The target is shikimate kinase 1 from Foxunavirus: MSRVSLVVYGPQGCGKSINADKIRAAFGLDNIVDDWHGKTAIPFNGTLVLTCDRVAFNSVHGILRMEFNEAMRQADLA

The starting antibody Fv, numbered sequentially along each chain, is: VH: QVQLQESGPGLVKPSETLSLTCTVSGFSKPLDLYHWVRQAPGKGLEWLGVIYIDGNTFYNTPFTSRLTISVDTSKNQFSLKLSSVTAADTAVYYCARSEGSEIDHWGQGTLVTVSS VL: EIVLTQSPDFQSVTPKEKVTITCRASQSVRNYLHWYQQKPDQSPKLLIKHATTLESGIPSRFSGSGSGTDFTLTINSLEAEDAATYYCQQTDTLPLTFGQGTKLEIK

Modelled complex:
């Protein structure tokens, strides 16, 4: 079952890309968009969006947002 | 299962603020979405907006200037405020929950009448 | 905004007949199309999710088909208790939208 999309913020080098597939699977998502800077639309469903751009992250409305450490904590619980 | 129950005044005067609360039997998962949907008498369903447990919201375009949805996790509640109401806002208001994007649980609905 | 157009608006039906209701989206919603049943004075109830998946507890006489822009809800042998209004909803794109509804009555 595909869940609603999720945007994950973490500073460059935090391990977002290395852990992307683990997070995607734990949240039931189908796609990954890495290195997002707020220039492309986020589908409402199915997409894990990774960003190190805090301004873009803070500007997201209607899509679930999460810091990297919380996303990893949720993924470890799954 | 999740249970949702709307509460609030059934009669609101024009130009005032419609205020409703939805009590949830417990916020069981942090990723669930909570919705407000309304239905004018004899009409179809109209989606008003959604809130996540962290307070992130999205409002349907006609309501962006008048609608506020909020959540109080300590009370297991989320709420709706709709300002500057007119007779056109008379409707049954439903609160609802989705685990995915589809709504799988609905409250019983509460009729709000906007009248002098 | 994605507009969902249902057909027909209203249908009077004899029990045991097959009923087909359609929903057409103004742009692709992939499979994020859901069907709800609303009986008089009741809340809507989820019937079909993701175009084709029957919700738990819903009778097998209900089925859904389609993807993209054209979707169909089918009731294979109508029962009297199926008199209700049926709505499609897309959840592919915000804002979420409902079709205008299809009312089924028993002849």
């Amino acid at each position: 079952m595909s869940r609603v999309s999720l945007v994950v913020y973490g500073p460059q080098g935090c391990g977002k890309s290395i852990n992307a597939d683990k997070i995607r699977a734990a949240f039931g998502l189908d796609n990954i968009v890495d290195d997002w800077h707020g220039k492309t639309a986020i589908p409402f469903n199915g997409t894990l969006v990774l960003t190190c751009d805090r301004v873009a992250f803070n500007s997201v409305h209607g899509i679930l947002r999460m810091e990297f450490n919380e996303a990893m904590r949720q993924a470890d619980l799954a | 299962q999740v249970q949702l129950q709307e509460s609030g005044p059934g009669l609101v005067k024009p130009s005032e603020t419609l205020s409703l609360t939805c009590t949830v039997s417990g916020f069981s998962k942090p990723l669930d979405l909570y919705h407000w949907v309304r239905q004018a008498p004899g009409k179809g369903l109209e989606w008003l907006g959604v809130i996540y447990i962290d307070g992130n919201t999205f409002y349907n375009t006609p309501f962006t200037s008048r609608l506020t949805i909020s959540v109080d996790t300590s009370k297991n509640q989320f709420s709706l405020k709709l300002s500057s109401v007119t007779a056109a806002d008379t409707a049954v208001y439903y609160c609802a929950r989705s685990e995915g994007s589809e709504i799988d649980h609905w409250g019983q609905g509460t009729l709000v009448t906007v009248s002098s | 905004e994605i507009v969902l157009t249902q057909s027909p608006d209203f249908q009077s039906v004899t029990p045991k007949e097959k009923v087909t209701i359609t929903c057409r989206a103004s742009q692709s919603v992939r499979n994020y199309l859901h069907w709800y049943q609303q009986k008089p004075d009741q809340s809507p109830k989820l019937l079909i999710k993701h175009a084709t998946t029957l919700e738990s507890g819903i009778p097998s006489r209900f089925s859904g088909s389609g993807s993209g822009t054209d979707f169909t809800l089918t009731i294979n042998s109508l029962e009297a208790e199926d008199a209700a209004t049926y709505y499609c909803q897309q959840t592919d794109t915000l804002p979420l939208t409902f079709g205008q509804g299809t009312k089924l009555e028993i002849k």

All structures and binding effects here come from model predictions, and experiments might show something different.

## Variant 1: heavy 56 and 101

With histidine in place of heavy Asn56 and threonine in place of heavy Ser101, the antibody is predicted to bind far worse. In the parent sequence, heavy Asn56 hydrogen-bonds to the backbone of target Gly62 and Ile63, while heavy Ser101 bonds to target Asn45 and rests against target Phe44. Larger side chains may fit poorly here, but the variant yields no reliable structure to inspect. The parent sequence stays.

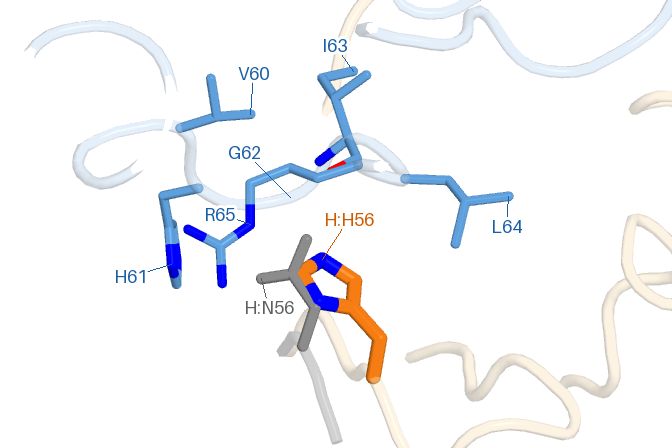
Histidine (orange, new) in place of heavy Asn56 (gray, old), beside target Val60 through Arg65 (blue). Only one of the repeated predictions is pictured each time, with dashes for its possible hydrogen bonds; the description keeps to bonds found in a majority of the models.

## Variant 2: heavy 31 and light 30

Glutamine in place of heavy Leu31 and serine in place of light Arg30 give better predicted binding. The leucine lay against target Phe27 and Leu64; glutamine keeps the first contact and reaches target Arg3, which also gains a salt bridge from heavy Asp32. A polar side chain may suit this charged neighbourhood better. Light Arg30 only grazed target Asn45, and serine makes no lasting contact, though its contribution cannot be separated. Both replacements enter the parent sequence.

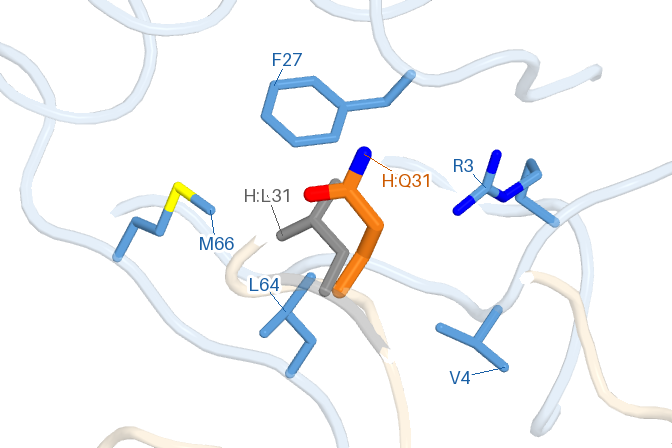
Glutamine in place of heavy Leu31, near target Arg3, Val4, Phe27 and Leu64.

## Variant 3: heavy 99 and light 94

This variant has arginine in place of heavy Glu99 and tryptophan in place of light Leu94, and is predicted to bind worse. Target Arg3 loses its hydrogen bond to the backbone at heavy 99 and its salt bridge to heavy Asp32, plausibly because the added positive charge repels it. Tryptophan preserves leucine's contacts with target Phe44 and Gly62, even adding a bond to the latter's backbone. Neither replacement is kept.

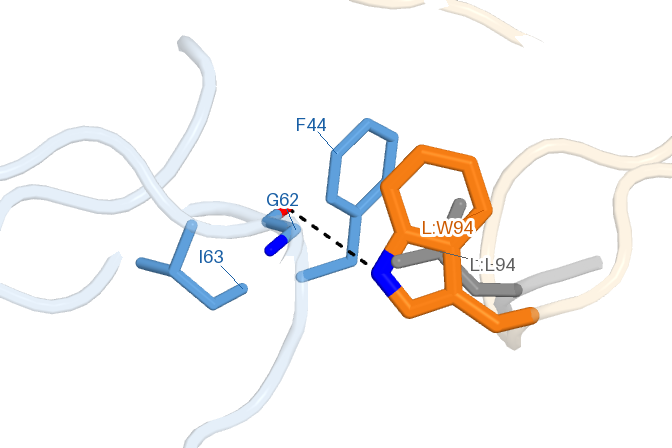
Tryptophan in place of light Leu94, near target Phe44, Gly62 and Ile63.

## Variant 4: heavy 52 and light 91

Arginine in place of heavy Tyr52, with alanine in place of light Thr91, makes predicted binding much worse. Tyrosine lies along target Gly62, Ile63 and Leu64, whereas arginine touches and hydrogen-bonds to only the isoleucine. Light 91 bonds to target Asn45 through its own backbone, which alanine still does. Losing the aromatic ring therefore seems the likelier cause, and the pair is dropped.

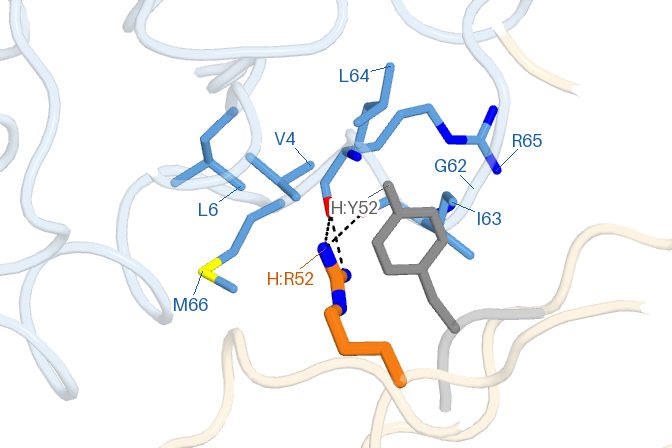
Arginine in place of heavy Tyr52, near target Gly62 through Met66.

## Variant 5: heavy 57 and 100

With alanine in place of heavy Thr57 and threonine in place of heavy Gly100, the antibody is predicted to bind better. Glycine, lacking a side chain, only brushed target Arg3 and Val4; threonine settles against that arginine, perhaps filling unused space. Heavy 57 has marginal contact with target His61 before and after. The two replacements, tested only together, are carried forward.

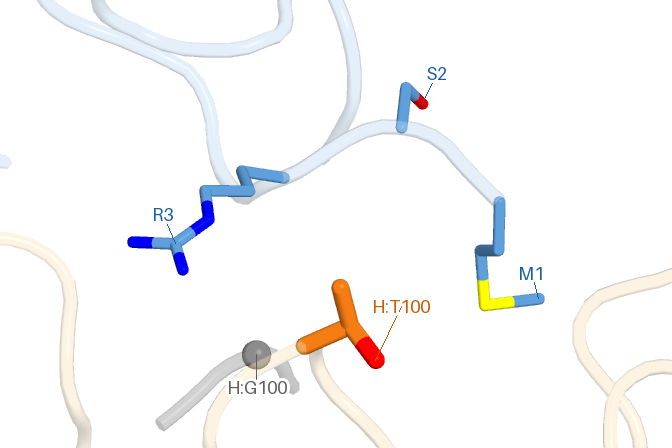
Threonine in place of heavy Gly100, near target Met1, Ser2 and Arg3.

## Variant 6: heavy 56 and light 92

Aspartate goes in place of heavy Asn56 and histidine in place of light Asp92, and the result is predicted to bind better. Aspartate has nearly asparagine's shape but is negative, and it trades a hydrogen bond to the backbone of target Ile63 for a salt bridge with target Arg65. That pairing probably helps, since light 92 remains at the fringe of target Phe44 and Asn45. Elsewhere, heavy Thr100 gains contact with target Met1 and Ser2, while light Tyr32 loses its bond to that serine. This becomes the parent sequence.

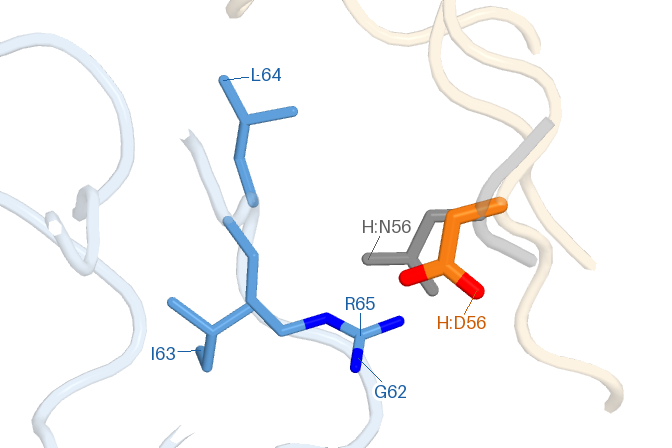
Aspartate in place of heavy Asn56, near target Gly62 through Arg65.

## Variant 7: heavy 29 and light 96

Arginine in place of heavy Lys29 and asparagine in place of light Leu96 lead to far worse predicted binding. Heavy 29 still holds a positive charge beside target Arg3, while light 96 loses its faint contact with target Phe44. These modest local changes hardly explain the drop, but the heavy Asp32 and Asp56 salt bridges and the light Thr91 bond to target Asn45 also vanish, suggesting a wider shift. The variant is discarded.

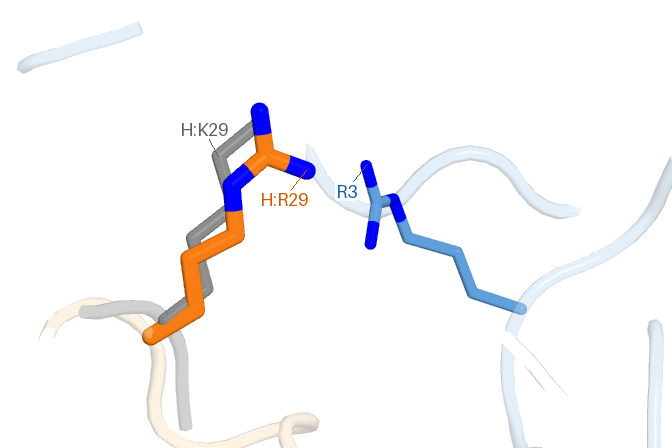
Arginine in place of heavy Lys29, near target Arg3.

## Variant 8: heavy 52 and 58

Given arginine in place of heavy Tyr52 and tyrosine in place of heavy Phe58, the antibody is predicted to bind much worse. In the parent sequence, which is retained, heavy Tyr52 hydrogen-bonds to the backbone of target Gly62 and Leu64, and heavy Phe58 covers target His61 and Gly62. The variant cannot be placed with confidence, so its contacts are unknown.

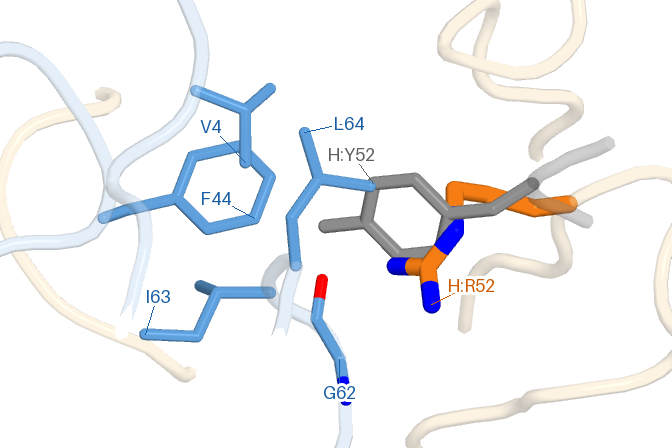
Arginine in place of heavy Tyr52, near target Val4, Phe44 and Gly62 through Leu64.

## Variant 9: heavy 52 and 56

Histidine in place of heavy Tyr52 accompanies asparagine in place of heavy Asp56, and predicted binding is far worse. The smaller ring keeps the hydrogen bond to target Gly62 but loses the one to target Leu64. Asparagine gives up the salt bridge to target Arg65 and bonds to the backbone of target Val60, Gly62 and Ile63. Those new bonds apparently cannot offset the losses, which include contacts with the target's first residues. The parent sequence stands.

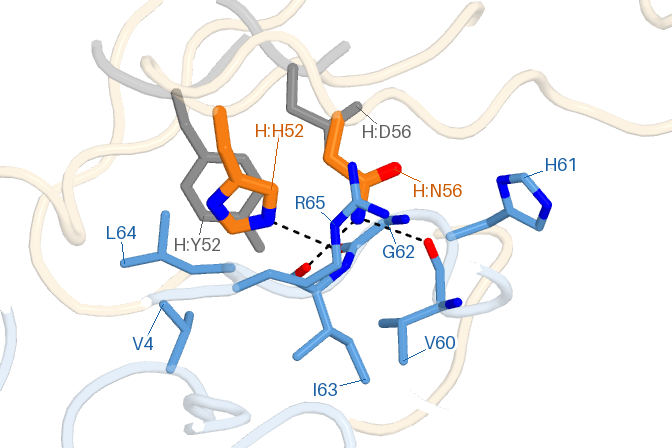
Histidine in place of heavy Tyr52 and asparagine in place of heavy Asp56, near target Val60 through Arg65.

## Variant 10: heavy 52 and 58

With histidine in place of heavy Tyr52 and glycine in place of heavy Phe58, the variant is predicted to bind far worse. Shrinking one ring and removing the other could uncover target His61 through Leu64, although the modelled complex is too uncertain to confirm this. Neither replacement is adopted.

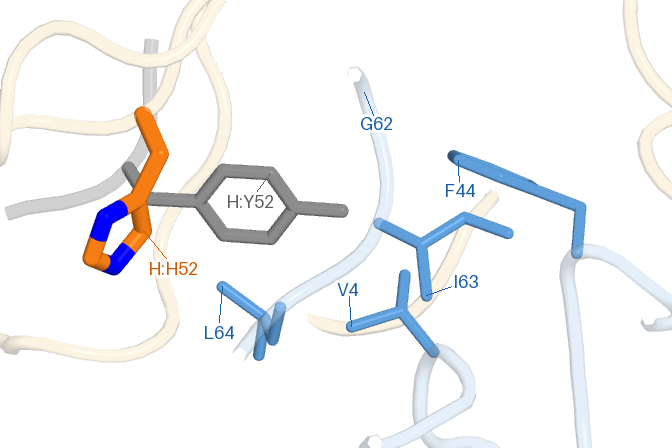
Histidine in place of heavy Tyr52, near target Gly62, Ile63 and Leu64.

## Variant 11: heavy 30 and 99

Valine in place of heavy Pro30 and arginine in place of heavy Glu99 make predicted binding much worse. Proline sat against target Met66 and Gln74, and glutamate held target Arg3 by a salt bridge and a backbone hydrogen bond. Neither new residue keeps a steady hold on the target, and heavy Gln31 loses its bond to target Val4. As in variant 3, charge repulsion may contribute. The pair is set aside.

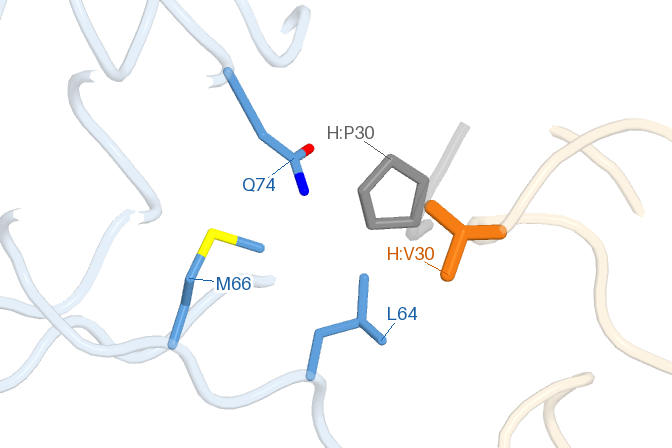
Valine in place of heavy Pro30, near target Leu64, Met66 and Gln74.

## Variant 12: heavy 32 and light 91

Carrying asparagine in place of heavy Asp32 and leucine in place of light Thr91, this variant is predicted to bind far worse. Neutral asparagine cannot form the salt bridge to target Arg3, and the heavy Asp56 bridge disappears too. Leucine retains the backbone bond to target Asn45 and adds contact with target Phe44. The lost charge is a likely cause, though leucine's bulk might also displace the target. The parent sequence is unchanged.

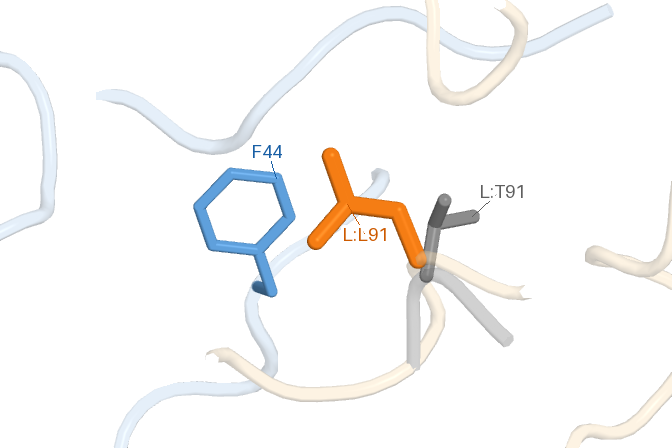
Leucine in place of light Thr91, near target Phe44.

## Variant 13: heavy 58 and 99

Threonine in place of heavy Phe58, together with tryptophan in place of heavy Glu99, gives much worse predicted binding. Threonine scarcely reaches target His61 and Gly62, which the phenyl ring covered. Tryptophan leans on target Arg3 without glutamate's salt bridge or backbone bond, suggesting that bulk is a poor substitute for charge there. Both replacements are dropped.

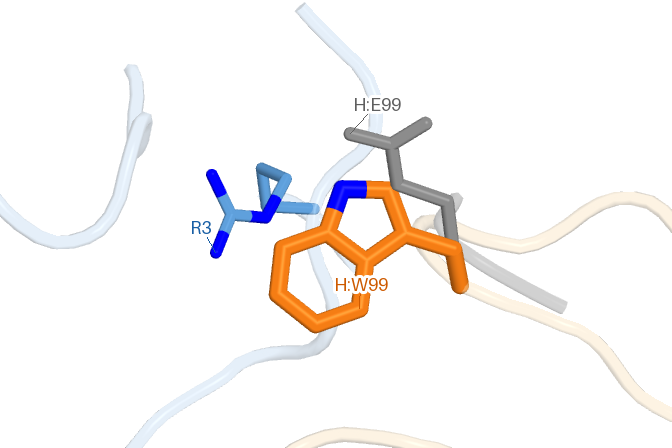
Tryptophan in place of heavy Glu99, near target Arg3.

## Variant 14: heavy 100 and 101

With valine in place of heavy Thr100 and alanine in place of heavy Ser101, the antibody is predicted to bind far worse. Each replacement removes a hydroxyl. Valine stays against target Arg3 but leaves target Met1 and Ser2, and alanine loses serine's hydrogen bond to target Asn45. New light-chain bonds to target Phe44 and Asn45 do not appear to compensate, so at least one hydroxyl probably matters. The parent sequence remains.

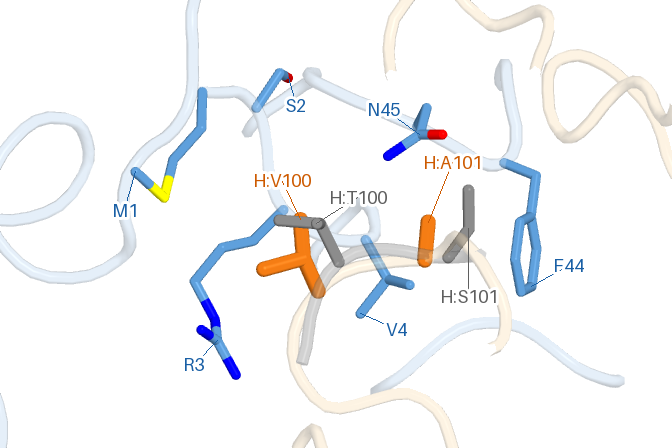
Valine in place of heavy Thr100 and alanine in place of heavy Ser101, near target Met1 through Val4, Phe44 and Asn45.

## Variant 15: heavy 31 and 100

Valine goes in place of heavy Gln31 and glutamine in place of heavy Thr100, and predicted binding is much worse. In the parent sequence, heavy Gln31 hydrogen-bonds to target Arg3 and the backbone of target Val4 and Phe27; short, nonpolar valine meets only target Ser2. Glutamine at heavy 100 merely skims the target residues that threonine sat against. Either loss could matter, and neither replacement is kept.

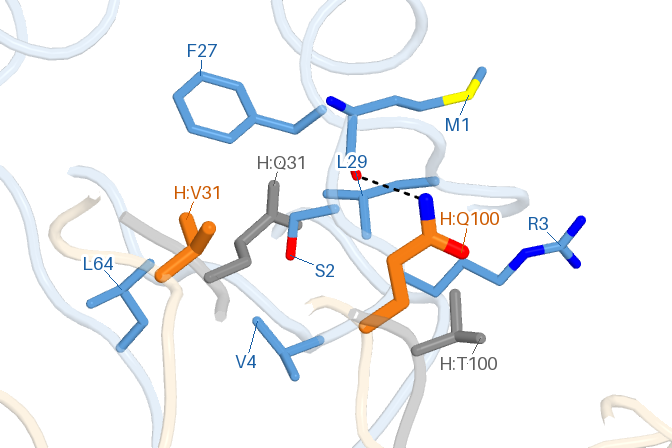
Valine in place of heavy Gln31 and glutamine in place of heavy Thr100, near target Met1 through Val4 and Phe27.

## Variant 16: heavy 52 and 101

Histidine in place of heavy Tyr52 and threonine in place of heavy Ser101 yield a variant predicted to bind far worse. The original residues bond to the target backbone at Gly62 and Leu64 and to target Asn45, respectively. No trustworthy structure shows what survives, though each replacement also appeared in an earlier unfavourable pair. The variant is rejected.

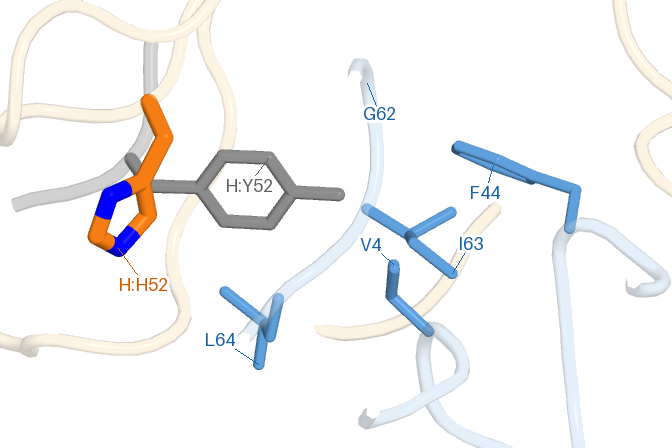
Histidine in place of heavy Tyr52, near target Val4, Phe44 and Gly62 through Leu64.

## The resulting design

The best design comes from variant 6 and is predicted to bind far better than the start, with a confidently modelled interface. It carries heavy Gln31, Asp56, Ala57 and Thr100, with light Ser30 and His92: VH: QVQLQESGPGLVKPSETLSLTCTVSGFSKPQDLYHWVRQAPGKGLEWLGVIYIDGDAFYNTPFTSRLTISVDTSKNQFSLKLSSVTAADTAVYYCARSETSEIDHWGQGTLVTVSS VL: EIVLTQSPDFQSVTPKEKVTITCRASQSVSNYLHWYQQKPDQSPKLLIKHATTLESGIPSRFSGSGSGTDFTLTINSLEAEDAATYYCQQTHTLPLTFGQGTKLEIK

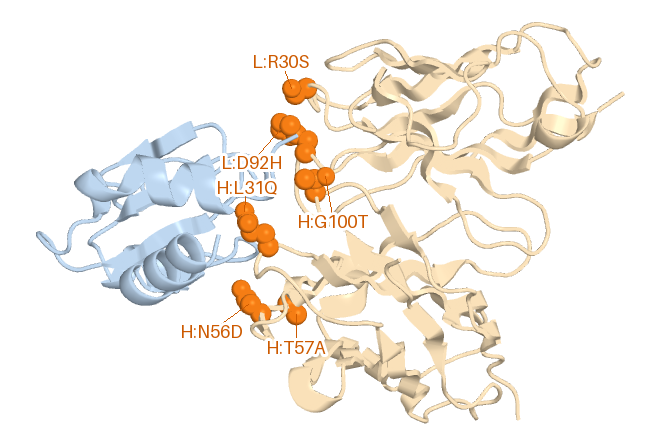
The whole final complex, with the target pale blue, the antibody pale orange and side chains that differ from the start as orange spheres.

Because replacements came in pairs, preferences at single positions are inferences. The predictions favour acidic side chains facing the target's arginines: heavy Asp32 and Glu99 for target Arg3, and heavy Asp56 for target Arg65. They favour aromatic rings, heavy Tyr52 and Phe58, along target His61 through Leu64. Near the target's amino terminus they prefer the long amide of heavy Gln31 and the compact, polar heavy Thr100, while heavy Ser101 and the light Thr91 backbone hold target Asn45. Nonpolar contact comes from heavy Pro30 at target Met66, and from heavy Leu33 and light Leu94 at target Phe44.

The predictions argue against arginine or histidine at heavy 52, removing the ring at heavy 58, neutralising or reversing those three acidic residues, and stripping the hydroxyls from heavy 100 and 101.